The target is a DUF3253 domain-containing protein from Chloroflexota.

Target sequence: MPKPRKIRISDEAVFETILQLCAASWPDETVRPEDIAMTLYEPEWQALTKRIRLAVKQLAEAGHVQILRKGKPVSPDDFKGVYRVQLSDSFWHDTSDELITPAE

Starting nanobody, numbered sequentially along the chain: EVKLVESGGGLVQPGGSLRLSCAASGFTINIYTVGWYRQTPGKQRDLVADISGSGNAKYGDSVKGRFTISRDNTKNTVYLQMNSLKPEDTAVYYCAARLPIGRDNAYWGQGTQVTVSS

The two are predicted to dock like this:
Amino acid sequence: MPKPRKIRISDEAVFETILQLCAASWPDETVRPEDIAMTLYEPEWQALTKRIRLAVKQLAEAGHVQILRKGKPVSPDDFKGVYRVQLSDSFWHDTSDELITPAE
Amino acid sequence: EVKLVESGGGLVQPGGSLRLSCAASGFTINIYTVGWYRQTPGKQRDLVADISGSGNAKYGDSVKGRFTISRDNTKNTVYLQMNSLKPEDTAVYYCAARLPIGRDNAYWGQGTQVTVSS
């Protein structure tokens, strides 16, 4: 098979798209990986499926998103098949309302 | 279409105060860590302060106790309140935004000049 043309989408763009779509849908809706892929590169979005799964795993491991299967949270180490993505509660609430200011 | 715009710079006497604003357009700033950087001619940009999407703030040693960074996600804006200004605070101030997982700033503003002089 000839080598496919490399798609020039940075990892930063993938992470940004995941987080922005999840933030726009929060708290009532979840995001499909297909929606993320189509936002990044609609003409051949299927080529991004594996890359998006890896980025979602990284964000989940860092505590920024949660991965849902059939509406239930699952481990980022074991999520094959159909899944959805949502910002984790810790994304918004890991820092208390006592914002860190310089020491008195 | 996507940009950060700084405002609030100017000329101020030593001991004075200024409030810088960094307004985002074309994207929602709420998920980003936003930092203020400053640069004098011939030197690299130095981190002054940053604030995470969840509101956790960190400061450079030279500005602790004098500067306060804050964010207002409903206005898509981050602020730097600068009090007790000194001549050494004279610089161009830039805001920049990065994702919480990323190390590099994805967006930079054009800069706003702050001059502290008699």

All structures and binding outcomes here are computed, and none has been tested in the lab.

What does S54→G do to complex formation? The nanobody's S54 sits in the CDR2 loop, with unknown contacts because the starting design cannot be placed reliably on the target. Complex formation is predicted to be favoured, and this variant becomes the current lead. A defined complex emerges, with G54 grazing target W92. Glycine's small size and flexibility may let the loop settle beside that ring.

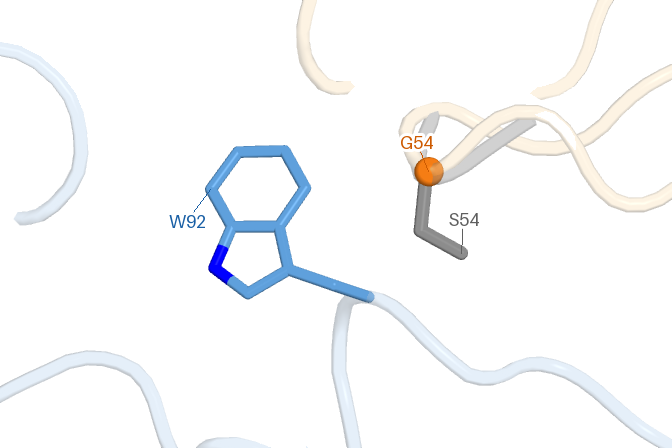
S54→G beside target W92, with the old side chain gray, the new one orange and target residues blue. Here and below, any dashes link polar atoms that lie close in one sampled model; a bond that most other predictions lack is treated as absent in the text.

Does K58→R + I101→N + D104→V do anything to binding? In CDR2, K58 hydrogen-bonds to the backbone of target S96 and rests on target L99. In CDR3, I101 lies against target F15, Q58 and L59, while D104 has no steady partner. Yes, predicted binding is much weaker. No reliable complex remains. A polar asparagine facing greasy residues is a plausible cause, though any of the three changes could contribute.

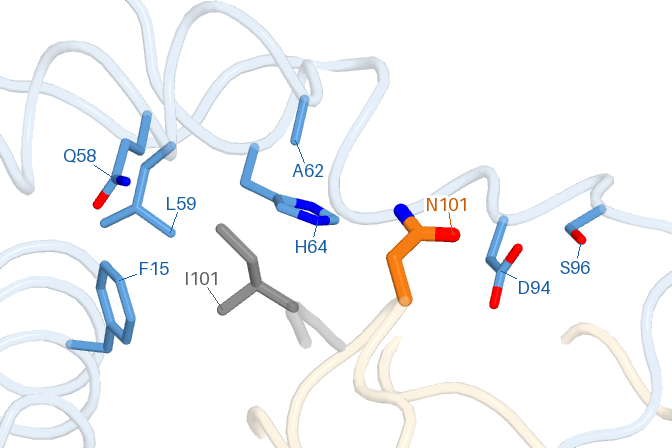
I101→N near target F15, Q58 and L59.

Gain, loss or no change from I101→R alone, replacing the same isoleucine against target F15, Q58 and L59? A predicted loss. The nanobody again has no dependable placement, which suggests that this largely hydrophobic patch is a poor home for a long, charged side chain.

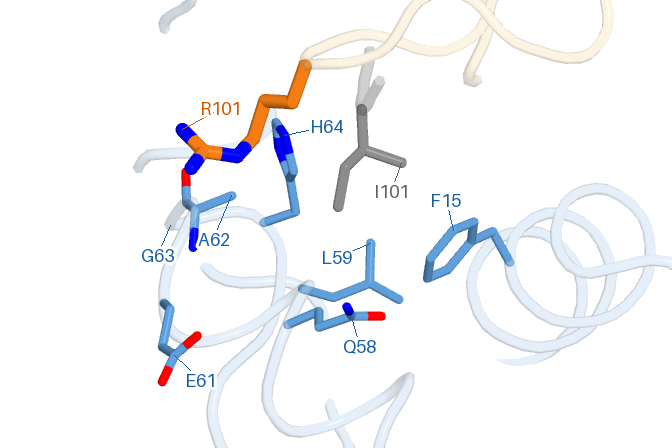
I101→R near target F15, Q58, L59 and A62.

How does the complex fare with Y32→V + S52→R + R98→W? Y32 in CDR1 hydrogen-bonds to target E16, S52 in CDR2 brushes target W92 and D94, and R98 in CDR3 makes no consistent contact. Its formation is predicted to be strongly disfavoured. The binding arrangement becomes uncertain. Valine cannot make tyrosine's hydrogen bond, and the two larger residues may crowd the interface, but this step cannot separate those effects.

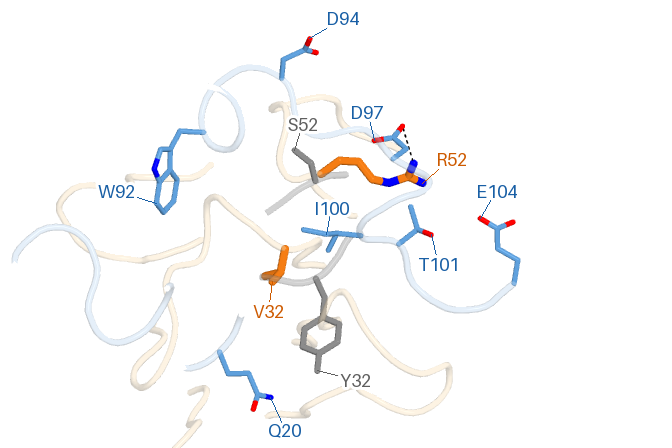
S52→R and Y32→V, with target residues including Q20, W92 and D94.

Does P100→Q matter for binding? This CDR3 proline nestles against target L19, H64 and F91. Yes, it is predicted to weaken it. Glutamine keeps the last two partners but loses the first. Binder K58 picks up target D97 and binder L99 reaches target L19, while I101 leaves target Q58. Proline's compact, rigid ring may both fit the surface and shape the loop.

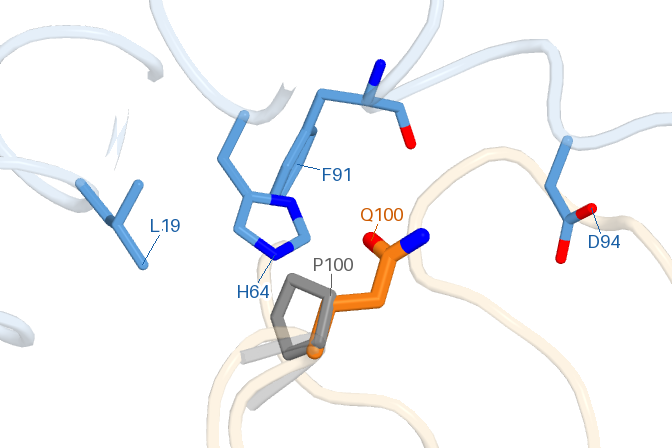
P100→Q among target L19, H64 and F91.

Is I31→S a gain, a loss or neither? The CDR1 isoleucine sits against target L19, Q20 and F91. A large predicted loss. With serine, the complex is no longer well defined, probably because a small, polar side chain cannot cover the target's leucine and phenylalanine as isoleucine does.

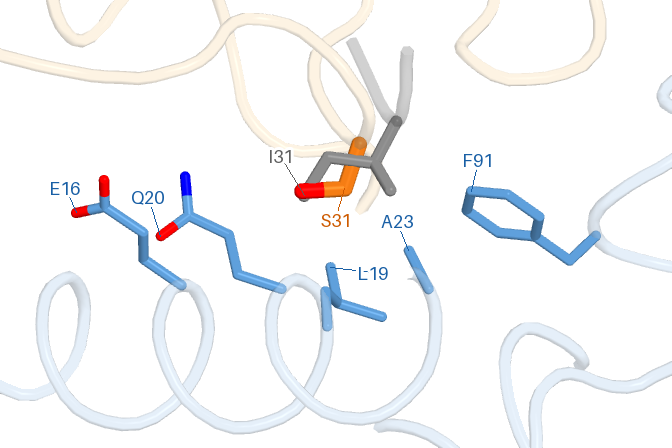
I31→S facing target L19, Q20 and F91.

What happens to complex formation with P100→G, which removes the ring lying on target L19, H64 and F91? It is predicted to be disfavoured. Glycine only skims target H64, the nanobody shifts, and its I101 loses target Q58. As with glutamine, reduced packing and a looser loop are likely reasons.

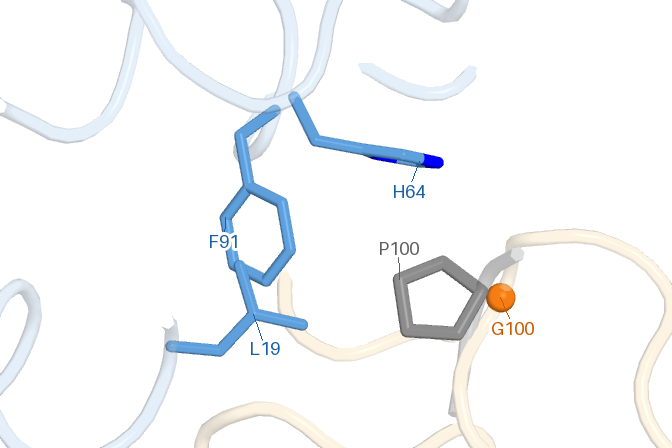
P100→G beside target L19, H64 and F91.

Does binding respond to S52→N + G53→P + Y107→K? All three original residues make only glancing contacts: CDR2's S52 with target W92 and D94, its neighbour G53 with target W92, and CDR3's Y107 with target E16. Yes, predicted binding strengthens, and all three changes enter the current lead.

N52 hydrogen-bonds to the backbone of target D94, P53 lies against target F91 and W92, and K107 lightly touches target E12 and E16. Binder T28 gains a hydrogen bond to target Q20, while I101 loses target Q58. Proline suits aromatic rings and lysine suits acidic surroundings, so each change has a plausible role, but this step credits only the combination.

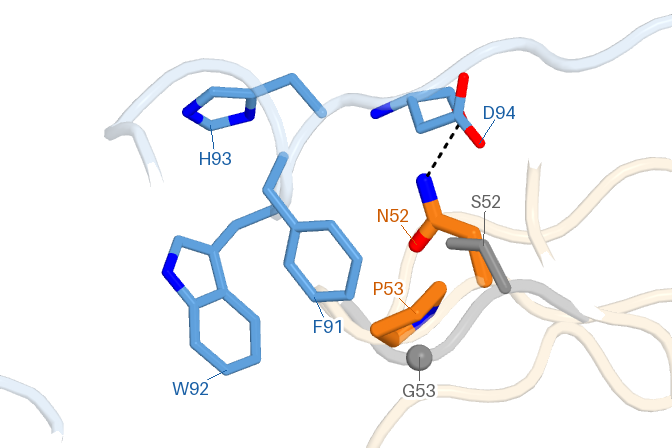
S52→N and G53→P alongside target F91, W92, H93 and D94.

Gain, loss or no change from N30→D? This CDR1 asparagine just reaches target Q20, A23 and W92. Essentially no predicted change, so the current lead keeps N30. Aspartate grazes only target A23. Binder T28 loses its hydrogen bonds to target Q20 as I101 regains target Q58, and these shifts may roughly cancel.

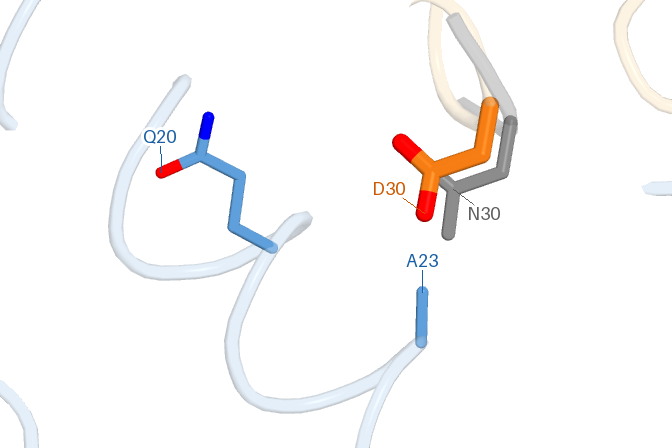
N30→D near target Q20 and A23.

How does P100→K affect complex formation, given the proline's seat on target L19, H64 and F91? Formation is predicted to be disfavoured. This is despite new salt bridges from K100 to target D94 and from K107 to target E16. The proline's packing disappears, along with a hydrogen bond from binder T28 to target Q20 and the contact of framework Y37 with target T101. Charge pairs apparently cannot replace proline's fit and stiffness.

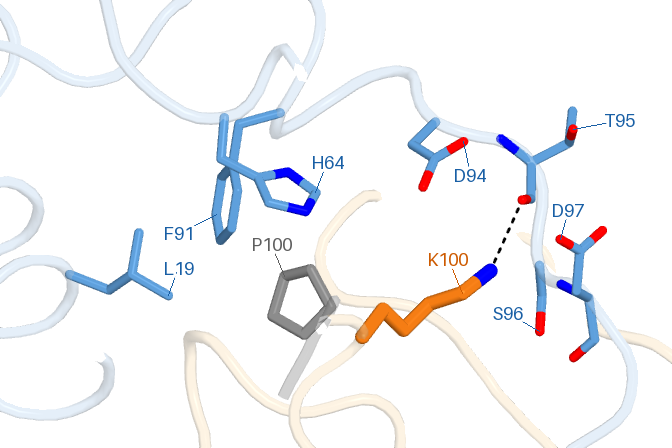
P100→K with target L19, H64, F91 and D94.

Does N52→S + I101→G + R103→A make any difference? N52 bonds to the backbone of target D94, I101 presses on target F15 and L59, and CDR3's R103 has no regular partner. Yes, modelled binding weakens.

S52 bonds to the backbone of target W92 and meets target H93 and D94, G101's backbone bonds to target H64, and A103 stays unengaged. Binder R98 gains target I100, but T28 loses its backbone bond to target Q20 and Y37 leaves target T101. Removing isoleucine's hydrophobic bulk may explain part of the decline.

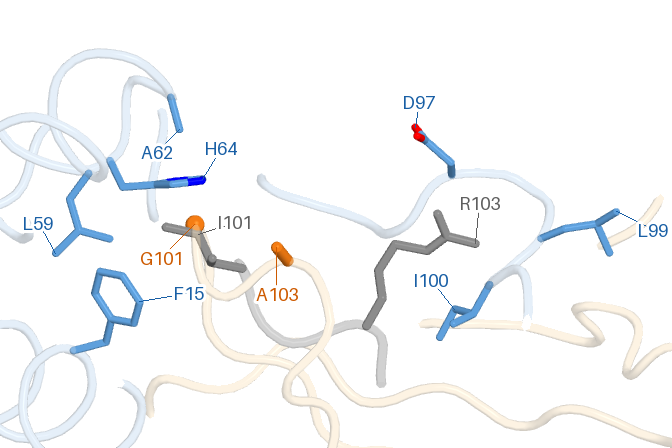
I101→G and R103→A, with target residues including F15, L59 and H64.

Is there a gain or a loss from N52→L + R98→V + I101→W, or neither? In the current lead, N52 bonds to target D94's backbone, R98 leans on target L99, and I101 covers target F15 and L59. A predicted loss.

Yet new contacts abound. L52 meets target D94, V98 meets target I100 and P102, and W101 hydrogen-bonds to target E12 while spreading over target F15, L19, L59 and H64. Binder D50 also reaches target L99. These may not repay the loss of N52's hydrogen bond, a T28 bond to target Q20 and Y37's contact with target T101.

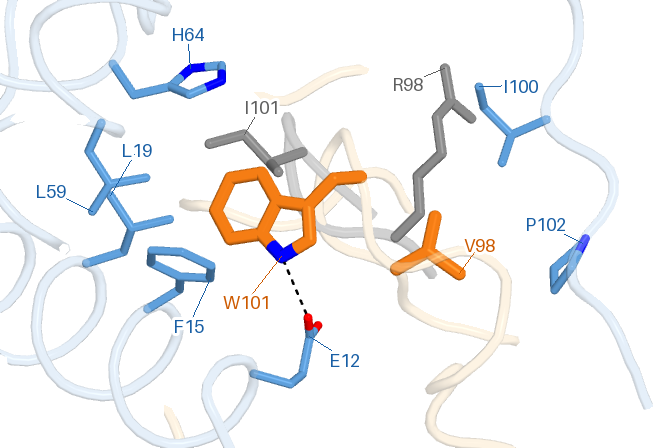
I101→W and R98→V, with target residues including E12, F15, I100 and P102.

What does R98→L + L99→G + R103→S mean for complex formation? Within CDR3, R98 touches target L99, the binder's own L99 lies on target F15 and E16, and R103 lacks a stable contact. Formation is predicted to be strongly disfavoured. No trustworthy arrangement remains. Swapping leucine for glycine could uncover target F15 and slacken the loop, although the other changes may share the blame.

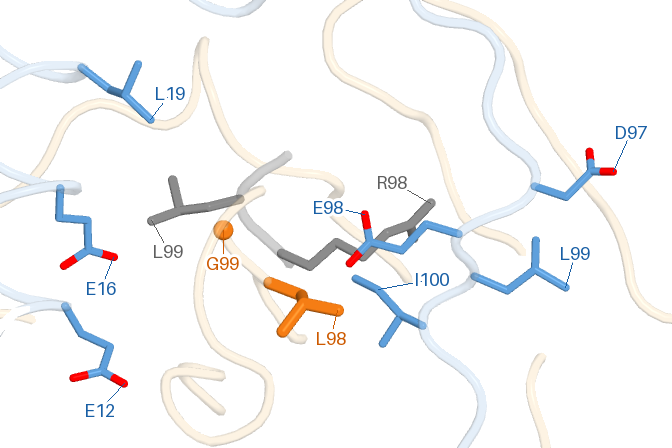
R98→L and L99→G, with target residues including E16, L19 and L99.

Does N30→F alter binding at all, when the asparagine only skims target Q20, A23 and W92? Yes, it sharply weakens predicted binding. Phenylalanine settles on target A23 and W92, but binder Y37 loses target T101 and I101 loses target L59. Since the smaller aspartate is tolerated here, the ring's bulk may be nudging distant parts of the interface apart.

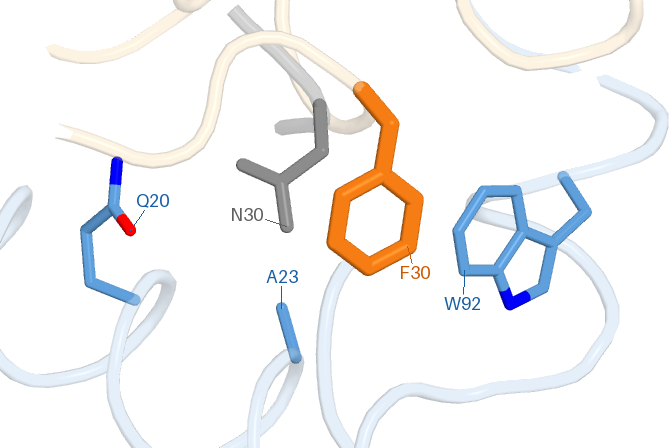
N30→F beside target Q20, A23 and W92.

Gain, loss or no change from T28→H + I31→H + N56→Q? In CDR1, T28 hydrogen-bonds to target Q20 and I31 contacts target E16, L19, Q20 and F91. CDR2's N56 brushes target W92 and H93. A large predicted loss. The nanobody can no longer be placed with confidence. That echoes I31→S and fits a need for hydrophobic packing there, though the three changes are entangled.

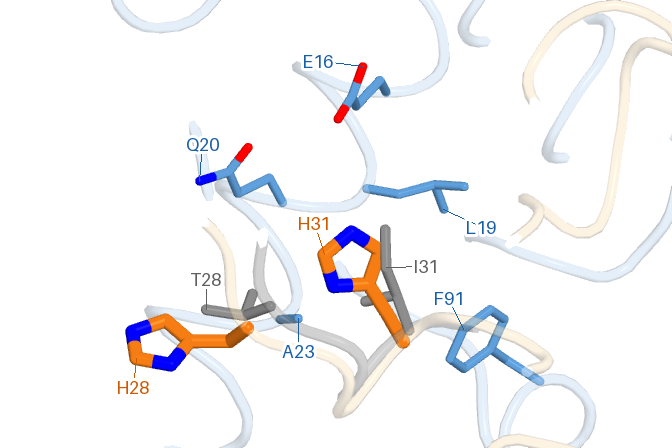
I31→H and T28→H near target L19, Q20 and F91.

How does complex formation respond to R103→F, at a CDR3 position with no lasting target contact? It is predicted to be disfavoured. Phenylalanine does find target F15, a seemingly suitable aromatic partner, so the contacts do not explain this result.

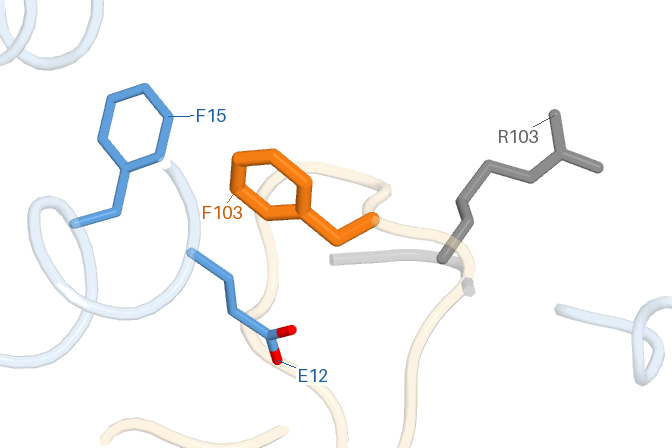
R103→F near target E12 and F15.

Does K107→N do anything, given that the lysine only grazes target E12 and E16? Yes, binding is expected to weaken. Asparagine finds no steady partner, and binder Y37 loses target T101. A positive charge probably helps near these glutamates even without close contact, since electrostatic attraction acts at a distance.

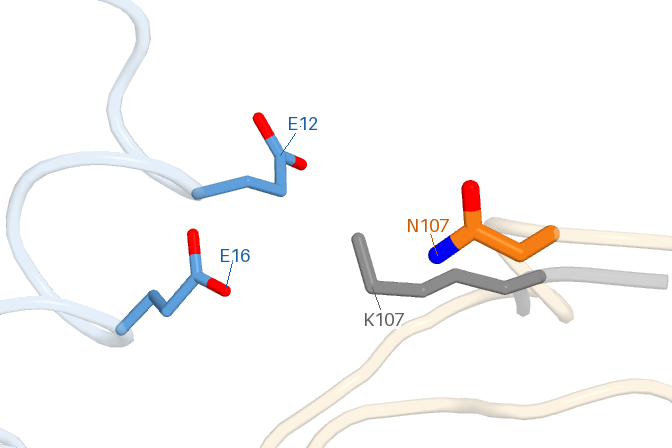
K107→N opposite target E12 and E16.

Is N52→S on its own a gain, a loss or neutral? It restores the starting serine where asparagine bonds to the backbone of target D94. A predicted loss. Serine merely brushes target D94 and T95, and binder Y37 parts from target T101. This isolates a benefit of asparagine, probably because its longer side chain reaches the target backbone more easily.

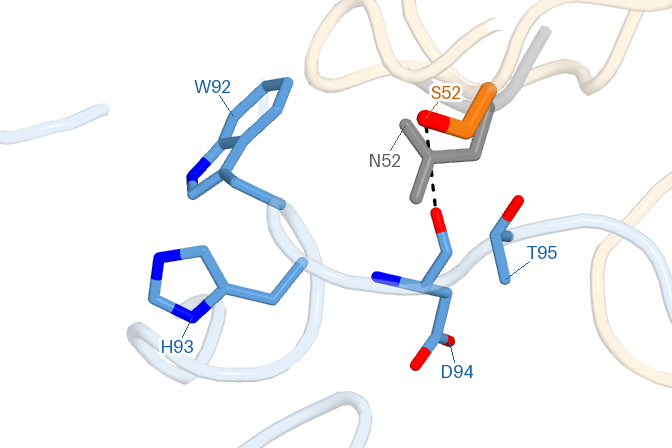
N52→S alongside target W92, H93, D94 and T95.

What does G102→L do to complex formation? This CDR3 glycine has no consistent contact with the target. Formation is predicted to be favoured, and the change joins the current lead. Leucine rests against target E12 and F15. Binder I101 adds target Q58 and A62, and N30 hydrogen-bonds to target Q20, although P100 loses target H64. The leucine likely extends the loop's hydrophobic cover around target F15.

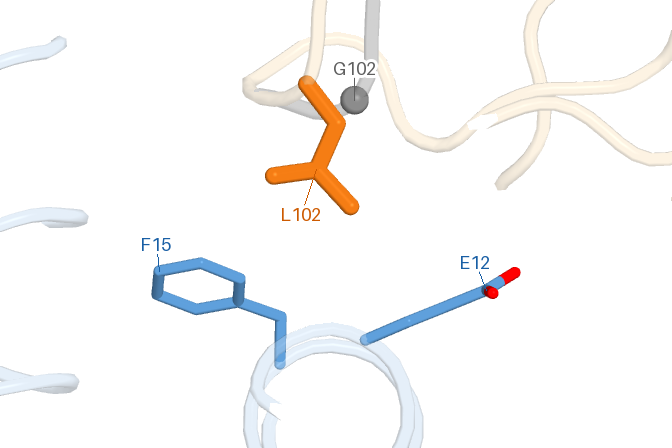
G102→L next to target E12 and F15.

The best design overall carries S52→N + G53→P + S54→G + G102→L + Y107→K. It has a confidently modelled interface and is predicted to bind far better than the start.

Final sequence: EVKLVESGGGLVQPGGSLRLSCAASGFTINIYTVGWYRQTPGKQRDLVADINPGGNAKYGDSVKGRFTISRDNTKNTVYLQMNSLKPEDTAVYYCAARLPILRDNAKWGQGTQVTVSS

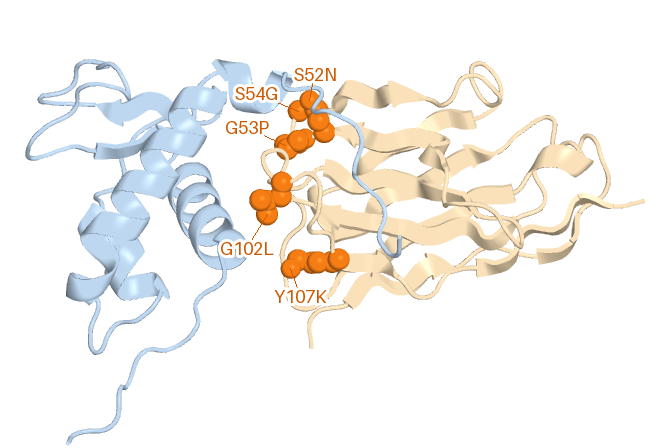
The whole final complex, with the target pale blue, the nanobody pale orange and side chains that differ from the start as orange spheres.

The predictions favour a binder that covers the target's hydrophobic F15, L19, L59 and F91 with medium-sized nonpolar side chains. Here these are the nanobody's I31, L99, P100, I101 and L102, with single changes supporting all but L99. In CDR2, the preferred combination is asparagine at 52 to bond with the target backbone, proline at 53 against target F91 and W92, and glycine at 54.

Polar contacts surround this core. Binder T28 and N30 hydrogen-bond to target Q20, Y32 bonds to target E16, and the positive K107 forms a salt bridge with target E12. The target's loop from S96 to P102 is held by binder K58, R98 and R103, together with the framework aromatics Y37 and W108.

The predictions argue against polar or charged replacements at binder positions 31 and 101, giving up proline at 100, shortening N52, removing the charge at 107, and placing phenylalanine at 30 or 103. They also favour preserving the existing fit, since several variants gain salt bridges or aromatic contacts and still fall behind in predicted binding.